Interviewer: The target is a DUF2190 domain-containing protein from Sphingomonadaceae: MSIPTFIRSYEAAAAIAAFRVVRFSDTANSSKVAAGAAAGQPLIGTTGKVGASAAGVMVDVFRAGINPVQLGGSVSAGDWLTSDANGKAIATTTVGNHVIGRAEQPGVADDIIDYFAAPGVF

The starting binder is a nanobody: EVQLVESGGRLVRTGGSLRLSCAASGSTDSIPRMGWFRQAPGKEREVVALIGRKKDSPWHADFVKGRFTISRDNAKNTVYLQMNSLKPEDTAVYYCAARDGFGRDDYWGQGTQVTVSS

Predicted complex (target, then binder):
């Protein structure tokens, strides 16, 4: 079951792979997004299985609910997740890191797991 | 399609050691993640350990940390579980699992029985 009010389409600033962490690419322009590249960025959710093939393509971003994400490293269930340099989710316990939510299951690098969306700052 | 064959399960005494193997065959060119799961009678299947293809960062469940070690030989498409300091509560059917390359589904083996006697 989806949460329809929490999936929104944005214009991709560049190609974005499936199941990646997404950020606003220009904080003065809320219509555009890119893959996450660091824990300090304004992370807002994840792409689904389609992603975006190029700049200018509209991409669905899952802002809430339980959604899949590709991992950049090992996580345990319950870990708070942020973005690595490639938009893959990694665990964090660093105060001040932006997070997308918590892992719903364990996983290793490049695995795709579910997470519960709870965006914020650690 | 990937086929997984587990081997090595048997009866061992408490405190003993055992090594499980899982050989993958078929369309095995890029299996991103393999792992071991277990299921005791009347309990749900639980993840024991996971290992990725290109990373040397395995994951082990807390209940086996320090006792079990997962490893992987990508040339042979085989994953291993070294089980030390076995306890009766480790008694279960152990299943090998492999993630398909672009899906979120796992391929599963038939399982291998591990029994730890007092």
């Amino acid at each position: 079951m989806s949460i329809p009010t929490f999936i929104r389409s944005y214009e991709a600033a560049a190609a974005i792979a499936a199941f990646r962490v997404v950020r606003f690419s220009d904080t003065a322009n809320s219509s555009k997004v890119a893959a996450g590249a660091a824990a300090g960025q304004p992370l807002i959710g994840t792409t689904g299985k389609v992603g975006a093939s190029a700049a200018g393509v509209m991409v669905d971003v899952f802002r809430a609910g339980i959604n899949p994400v590709q991992l950049g490293g090992s996580v345990s269930a319950g870990d708070w997740l942020t973005s690595d340099a490639n938009g893959k989710a990694i665990a964090t316990t660093t105060v001040g890191n932006h997070v997308i939510g918590r892992a719903e299951q364990p996983g290793v690098a490049d695995d795709i797991i579910d997470y519960f969306a709870a965006p914020g700052v650690f | 399609e990937v086929q997984l064959v587990e081997s090595g399960g048997r009866l061992v005494r408490t405190g003993g050691s055992l090594r499980l193997s899982c050989a993958a065959s078929g369309s095995t060119d890029s299996i991103p993640r393999m792992g071991w799961f277990r299921q005791a009678p009347g309990k749900e299947r639980e993840v024991v350990a996971l290992i990725g293809r290109k990373k040397d960062s395995p994951w082990h469940a807390d209940f086996v940390k320090g006792r079990f070690t997962i490893s992987r030989d990508n040339a042979k498409n085989t994953v291993y579980l070294q089980m030390n300091s076995l306890k009766p509560e480790d008694t279960a059917v152990y299943y090998c699992a492999a993630r398909d390359g672009f899906g979120r589904d796992d391929y599963w083996g038939q399982g291998t029985q591990v029994t730890v006697s007092s």

Where do they meet?

Designer: At target loops G73 to S76 and Q105 to A109, and strand residues P68 and D110 to D114. Binder R33, R99 and R104 pair with the strand's aspartates, V47, L50 and W59 gather around target P106, and S57 and W59 hydrogen-bond to the other loop. Numbering is sequential along each chain, not by an antibody scheme. All structures and binding effects here come from computation, not measurement.

Interviewer: What does R104W do in CDR3?

Designer: Predicted binding is far weaker. The arginine lies against target P68 and I112 and forms a salt bridge with D114, while the mutant has no reliable placement. Tryptophan offers nonpolar surface but no charge, so the lost pairing or the added bulk may be responsible.

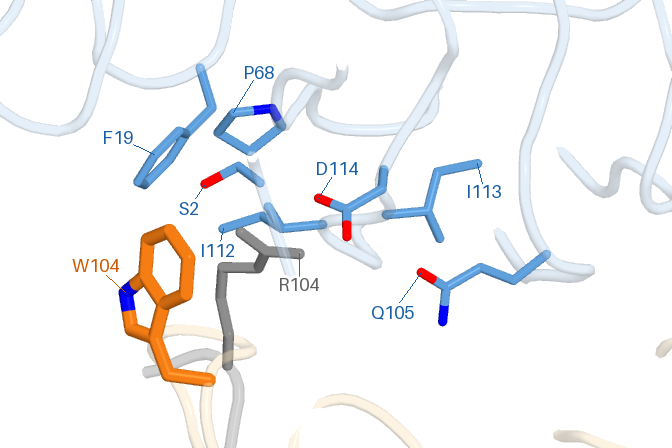
R104W near target P68, I112 and D114, with the old side chain gray, the new one orange and target residues blue. Only one of the repeated predictions is pictured each time, with dashes for its possible hydrogen bonds; only those that persist from model to model count as bonds in the text.

Interviewer: And I51V in CDR2 with R99K in CDR3?

Designer: The prediction is essentially unchanged, so the start remains the running best. Either residue at 51 only grazes target V108. Lysine keeps the salt bridge to target D111 and the hydrogen bond to the I112 backbone, suggesting that another long, positive side chain can serve. It also packs against D111, and binder R104 gains a hydrogen bond to target S2, without net benefit.

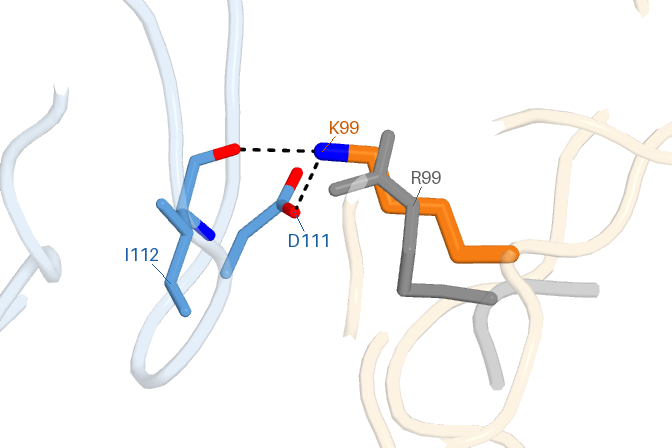
R99K beside target D111 and I112.

Interviewer: How about R33G, L50V and R104S?

Designer: That mutant comes out far behind in the prediction. It removes the arginines that pair with target D111 and D114 and shortens the leucine covering P106 and G107. No dependable complex emerges, and the three effects cannot be separated.

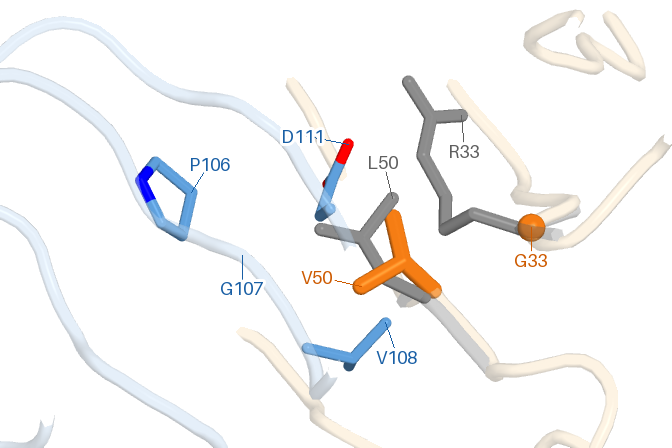
L50V and R33G overlaid on the earlier pose, near target P106, G107, V108 and D111.

Interviewer: What of R33Y with P58N?

Designer: A large predicted loss. R33, in CDR1, rests on target V108 and pairs with D111, whereas P58, in CDR2, only brushes S74 and V108. The missing charge is the likelier cause, though this pair cannot establish that.

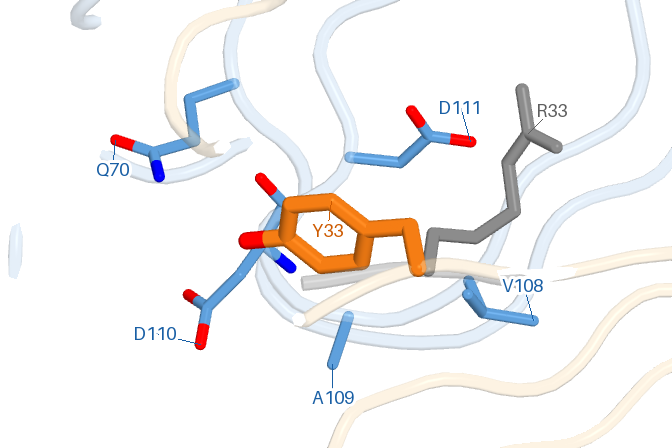
R33Y superimposed on the earlier pose, near target V108 and D111.

Interviewer: And K55Y, S57I and G101R together?

Designer: They are computed to be strongly unfavorable. Binder K55 and G101 have no lasting target contact, and S57 bonds to target S74 through its backbone, which isoleucine could also do. The contacts do not explain this result.

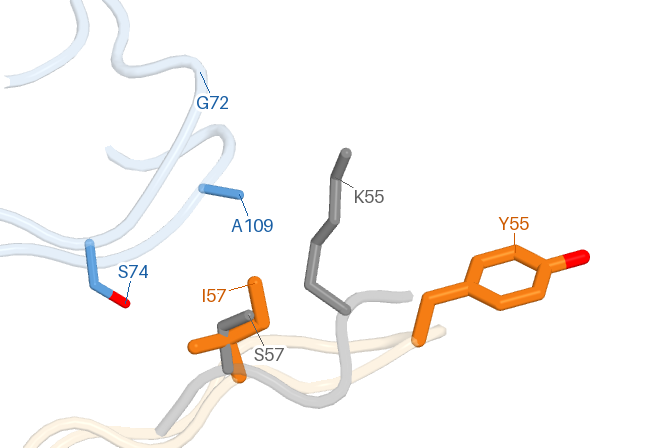
K55Y and S57I set on the earlier pose, with target G72, S74 and A109.

Interviewer: What happens with G52L in CDR2?

Designer: It is predicted to bind much worse. Glycine makes only glancing contact with target V108, and with leucine the binder's position becomes uncertain. A branched, purely nonpolar side chain may fit poorly so near the loop's backbone.

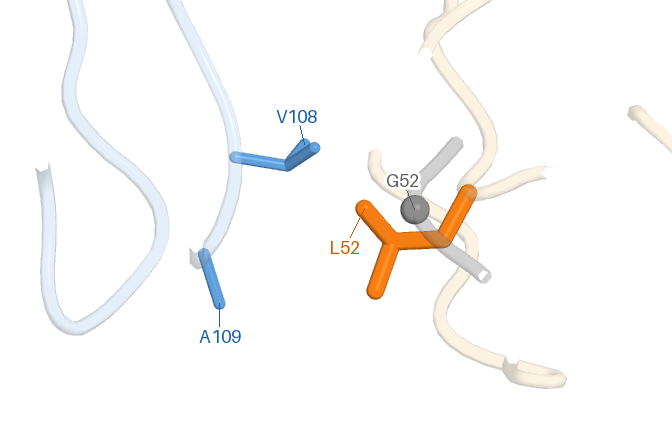
G52L beside target V108 and A109.

Interviewer: How does P58V fare?

Designer: It comes out ahead in the prediction and becomes the running best. Where proline skims target S74 and V108, valine makes a backbone hydrogen bond to S74. Binder S57 trades its own S74 bond for one to the target A109 backbone. Proline lacks a backbone NH and restricts the chain, so replacing it plausibly allows this rearrangement.

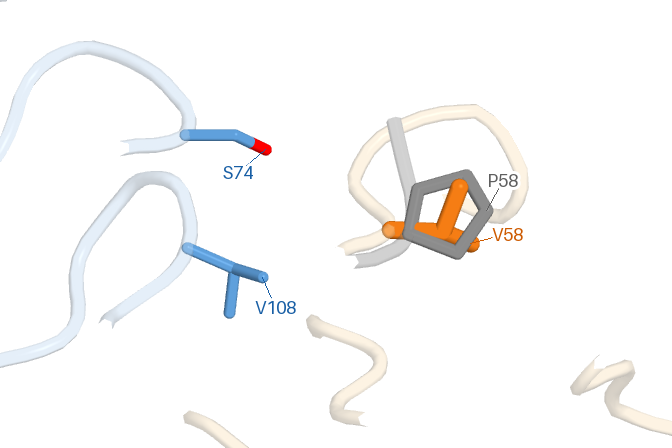
P58V next to target S74 and V108.

Interviewer: With V58 carried forward, what about R33I and R99V?

Designer: Predicted binding is much weaker. Both arginines form salt bridges with target D111, and R99 also bonds to the I112 backbone. Short hydrocarbon side chains can do neither, which probably leaves the aspartate without a partner.

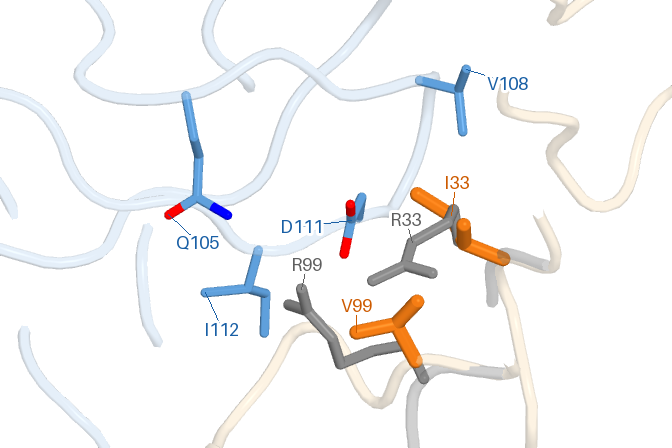
R33I and R99V overlaid on the earlier pose, near target V108, D111 and I112.

Interviewer: And P32F with W59S?

Designer: The pair brings a heavy predicted loss. P32, in CDR1, hardly reaches target A109 and D110. W59, in CDR2, packs against P106 and hydrogen-bonds to S76 and the V75 backbone. Serine seems too small to span both loops, although the added phenylalanine may hurt too.

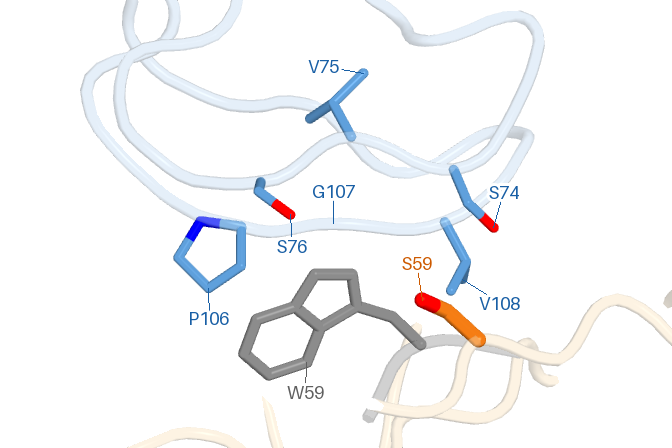
W59S among target V75, S76 and P106.

Interviewer: What do R33H and L50I give?

Designer: A mutant that falls far behind in the prediction, with no settled binding mode. Histidine is shorter than arginine and mostly neutral, a doubtful partner for target D111. Isoleucine branches closer to the backbone than leucine and may sit differently on P106 and G107. Either could be responsible.

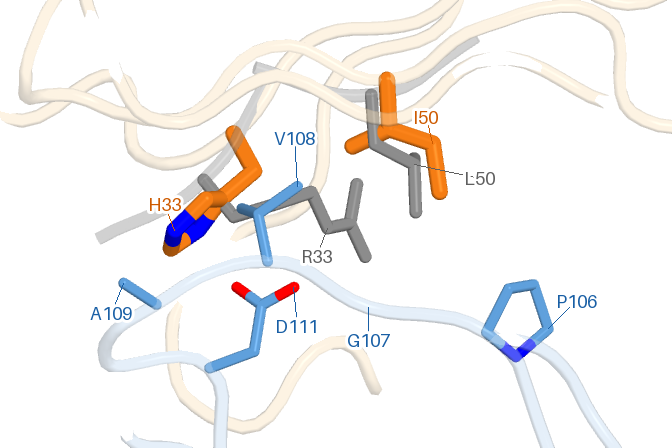
R33H and L50I with target P106, G107, V108 and D111.

Interviewer: What about L50Q alone?

Designer: It is computed to be highly unfavorable. This CDR2 leucine covers target P106 and G107, and the glutamine mutant cannot be placed with confidence. I infer that a polar amide is a poor match for this largely nonpolar surface.

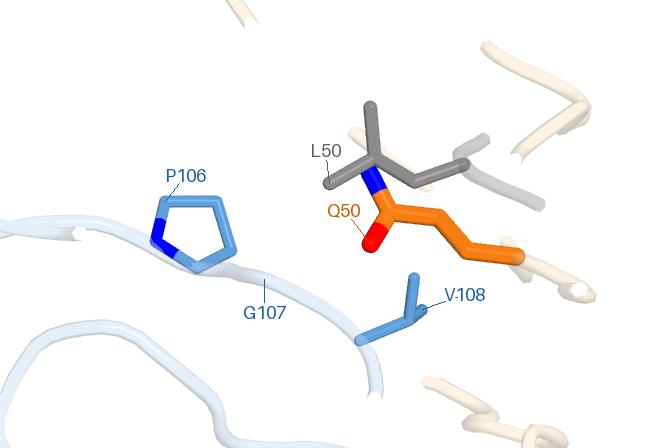
L50Q facing target P106, G107 and V108.

Interviewer: And R33Y combined with V58W?

Designer: That is predicted to bind far worse. Tyrosine cannot keep the salt bridge to target D111. The bond from V58 to target S74 uses backbone atoms that tryptophan also has, so suspicion falls more on position 33, though tryptophan's bulk could contribute.

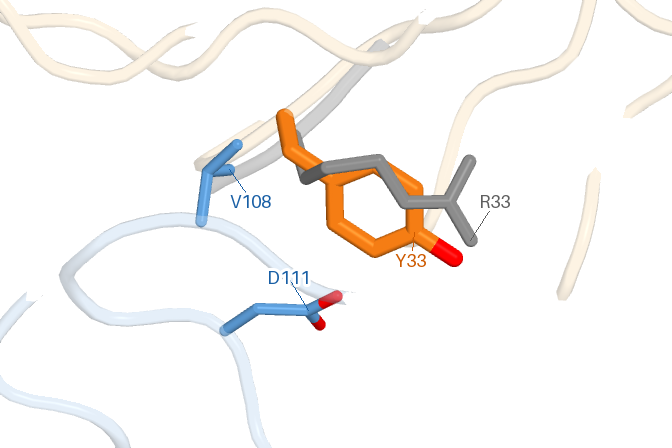
R33Y placed on the earlier pose, beside target V108 and D111.

Interviewer: How do I51Y, V58I and R99G compare?

Designer: They land well behind the running best in the prediction. Glycine removes the side chain that reaches target D111 and the I112 backbone. Tyrosine adds bulk where I51 scarcely meets V108, and isoleucine enlarges the residue bonded to S74. Losing R99 is a plausible cause, but it is not isolated.

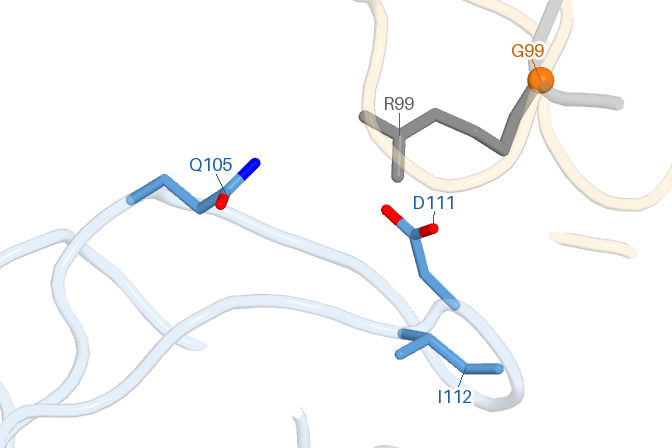
R99G superimposed on the earlier pose, with target Q105, D111 and I112.

Interviewer: What about tyrosine twice, W59Y and R99Y?

Designer: The predicted loss is large. At 59, tyrosine stays aromatic but puts its polar group elsewhere, perhaps missing target V75 and S76. At 99, it has no positive charge for D111. Without a trustworthy modelled complex, both remain guesses.

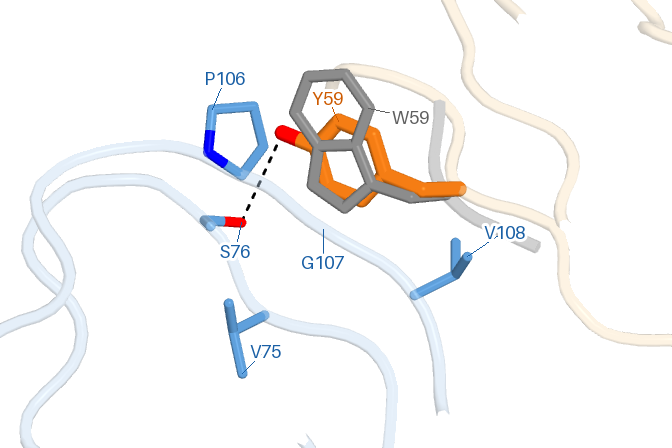
W59Y near target V75, S76 and P106.

Interviewer: And R33N with L50F?

Designer: Predicted binding is far weaker. Asparagine is neutral and probably too short to replace arginine against target V108 and D111, while a rigid phenyl ring may crowd P106 and G107. Their shares are unknown.

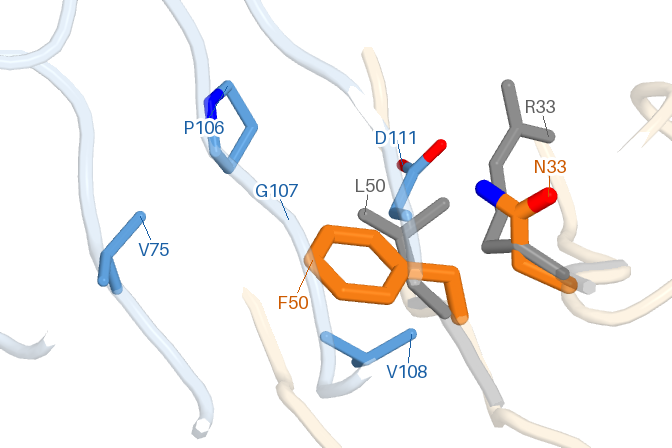
L50F and R33N set on the earlier pose, near target P106, G107, V108 and D111.

Interviewer: What do G52N and V58Y do?

Designer: They give a predicted gain, and this mutant becomes the running best. N52 hydrogen-bonds to the target A109 backbone, and Y58 keeps the backbone bond to S74. Binder K55 now packs against target D110 and forms a salt bridge with it, though it also nears the like charge of target K88. Asparagine is roughly leucine's size, so its polar amide may be what suits position 52, but neither substitution can take sole credit.

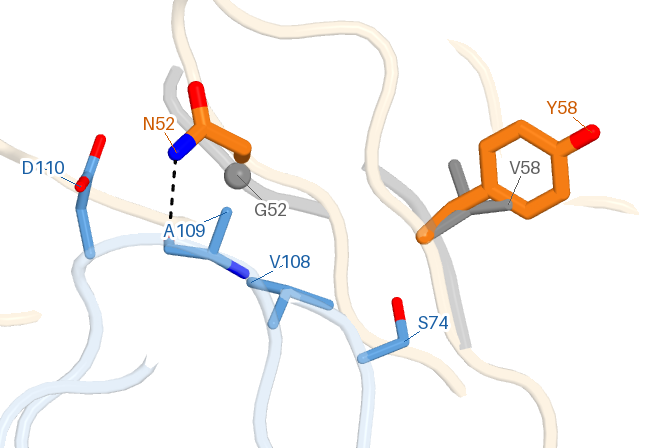
V58Y and G52N with target S74, V108, A109 and D110.

Interviewer: On that background, how about P32V and R99Q?

Designer: The combination is computed to be very unfavorable. P32 makes only faint contact with target D110. Glutamine could still donate a hydrogen bond to the I112 backbone but cannot form R99's salt bridge with D111. Since lysine is tolerated, charge at 99 seems important, although losing the proline might also reshape CDR1.

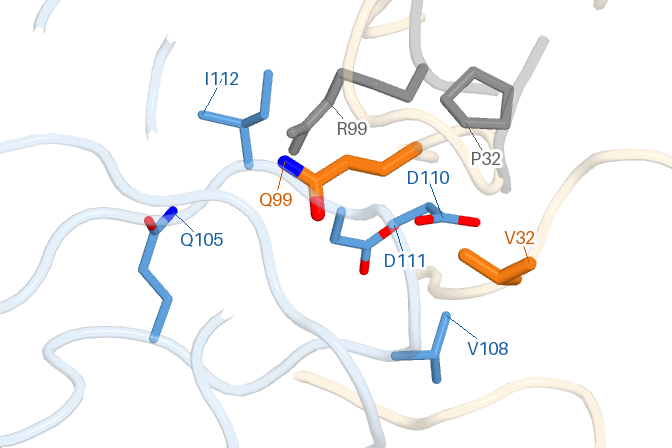
R99Q and P32V near target D110, D111 and I112.

Interviewer: And Y58V with G101R and F102Y in CDR3?

Designer: Predicted binding is stronger, making this the running best. The restored V58 only brushes target S74 and V108, without the backbone bond. R101, like the glycine, has no steady partner, and Y102 grazes I112 where phenylalanine grazes Q70 as well. Elsewhere, binder L50, N52 and S57 now pack against target V108, while K55 leaves both D110 and the repulsive K88. Closer packing may help, but the substituted residues' own contacts do not explain the gain.

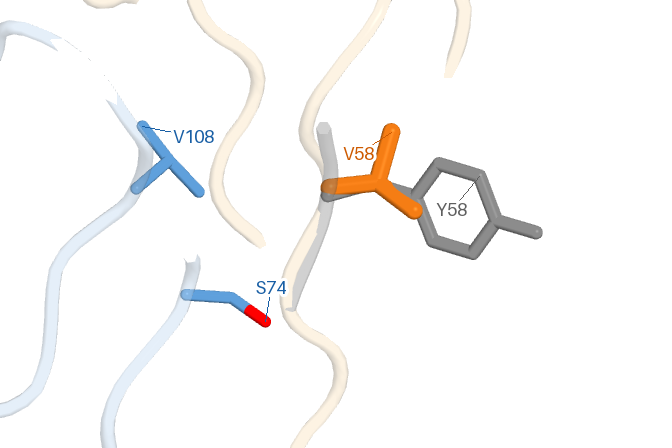
Y58V beside target S74 and V108.

Interviewer: What does R33Y do by itself?

Designer: It comes out far behind in the prediction. Arginine lies across target V108 and D111 and pairs with that aspartate, whereas the mutant finds no convincing placement. Here the substitution alone accounts for the loss, suggesting that an aromatic ring cannot replace a flexible, charged side chain.

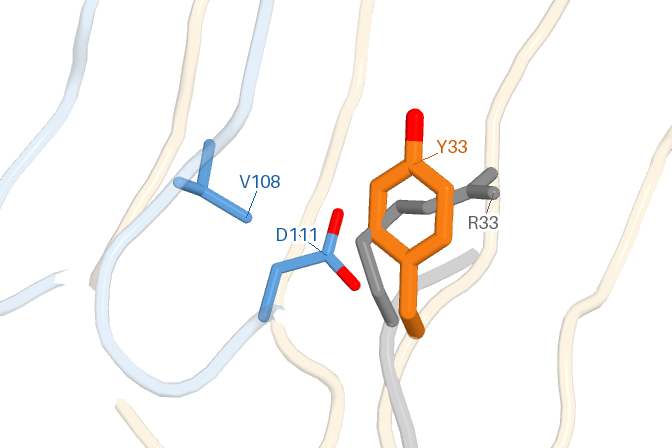
R33Y overlaid on the earlier pose, facing target V108 and D111.

Interviewer: Which design is best overall?

Designer: The one carrying G52N, P58V, G101R and F102Y, predicted to bind far better than the start and with a confidently modelled interface: EVQLVESGGRLVRTGGSLRLSCAASGSTDSIPRMGWFRQAPGKEREVVALINRKKDSVWHADFVKGRFTISRDNAKNTVYLQMNSLKPEDTAVYYCAARDRYGRDDYWGQGTQVTVSS

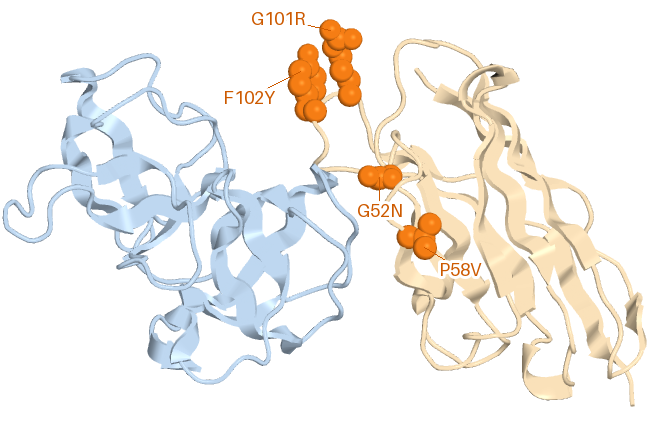
The whole final complex, with the target pale blue, the binder pale orange and side chains that differ from the start as orange spheres.

Interviewer: So what does this target want from a binder?

Designer: The predictions favor long, positive side chains along its acidic strand: arginine at binder 33 and arginine or lysine at 99 for target D111, and arginine at 104 for D114. Over target P106 to V108 they favor nonpolar packing, supplied by binder L50 and framework V47, with W59 bridging to the loop at V75 and S76.

In CDR2, the best design has modest polar side chains, N52 and S57, that lie against target V108 and bond to the A109 backbone. Valine is favored over proline at binder 58, while R101 and Y102 come along without a clear individual role. The predictions argue against tyrosine at 33, glutamine at 50, leucine at 52 and tryptophan at 104 and, from combined substitutions only, against removing the charge at 99 or replacing W59.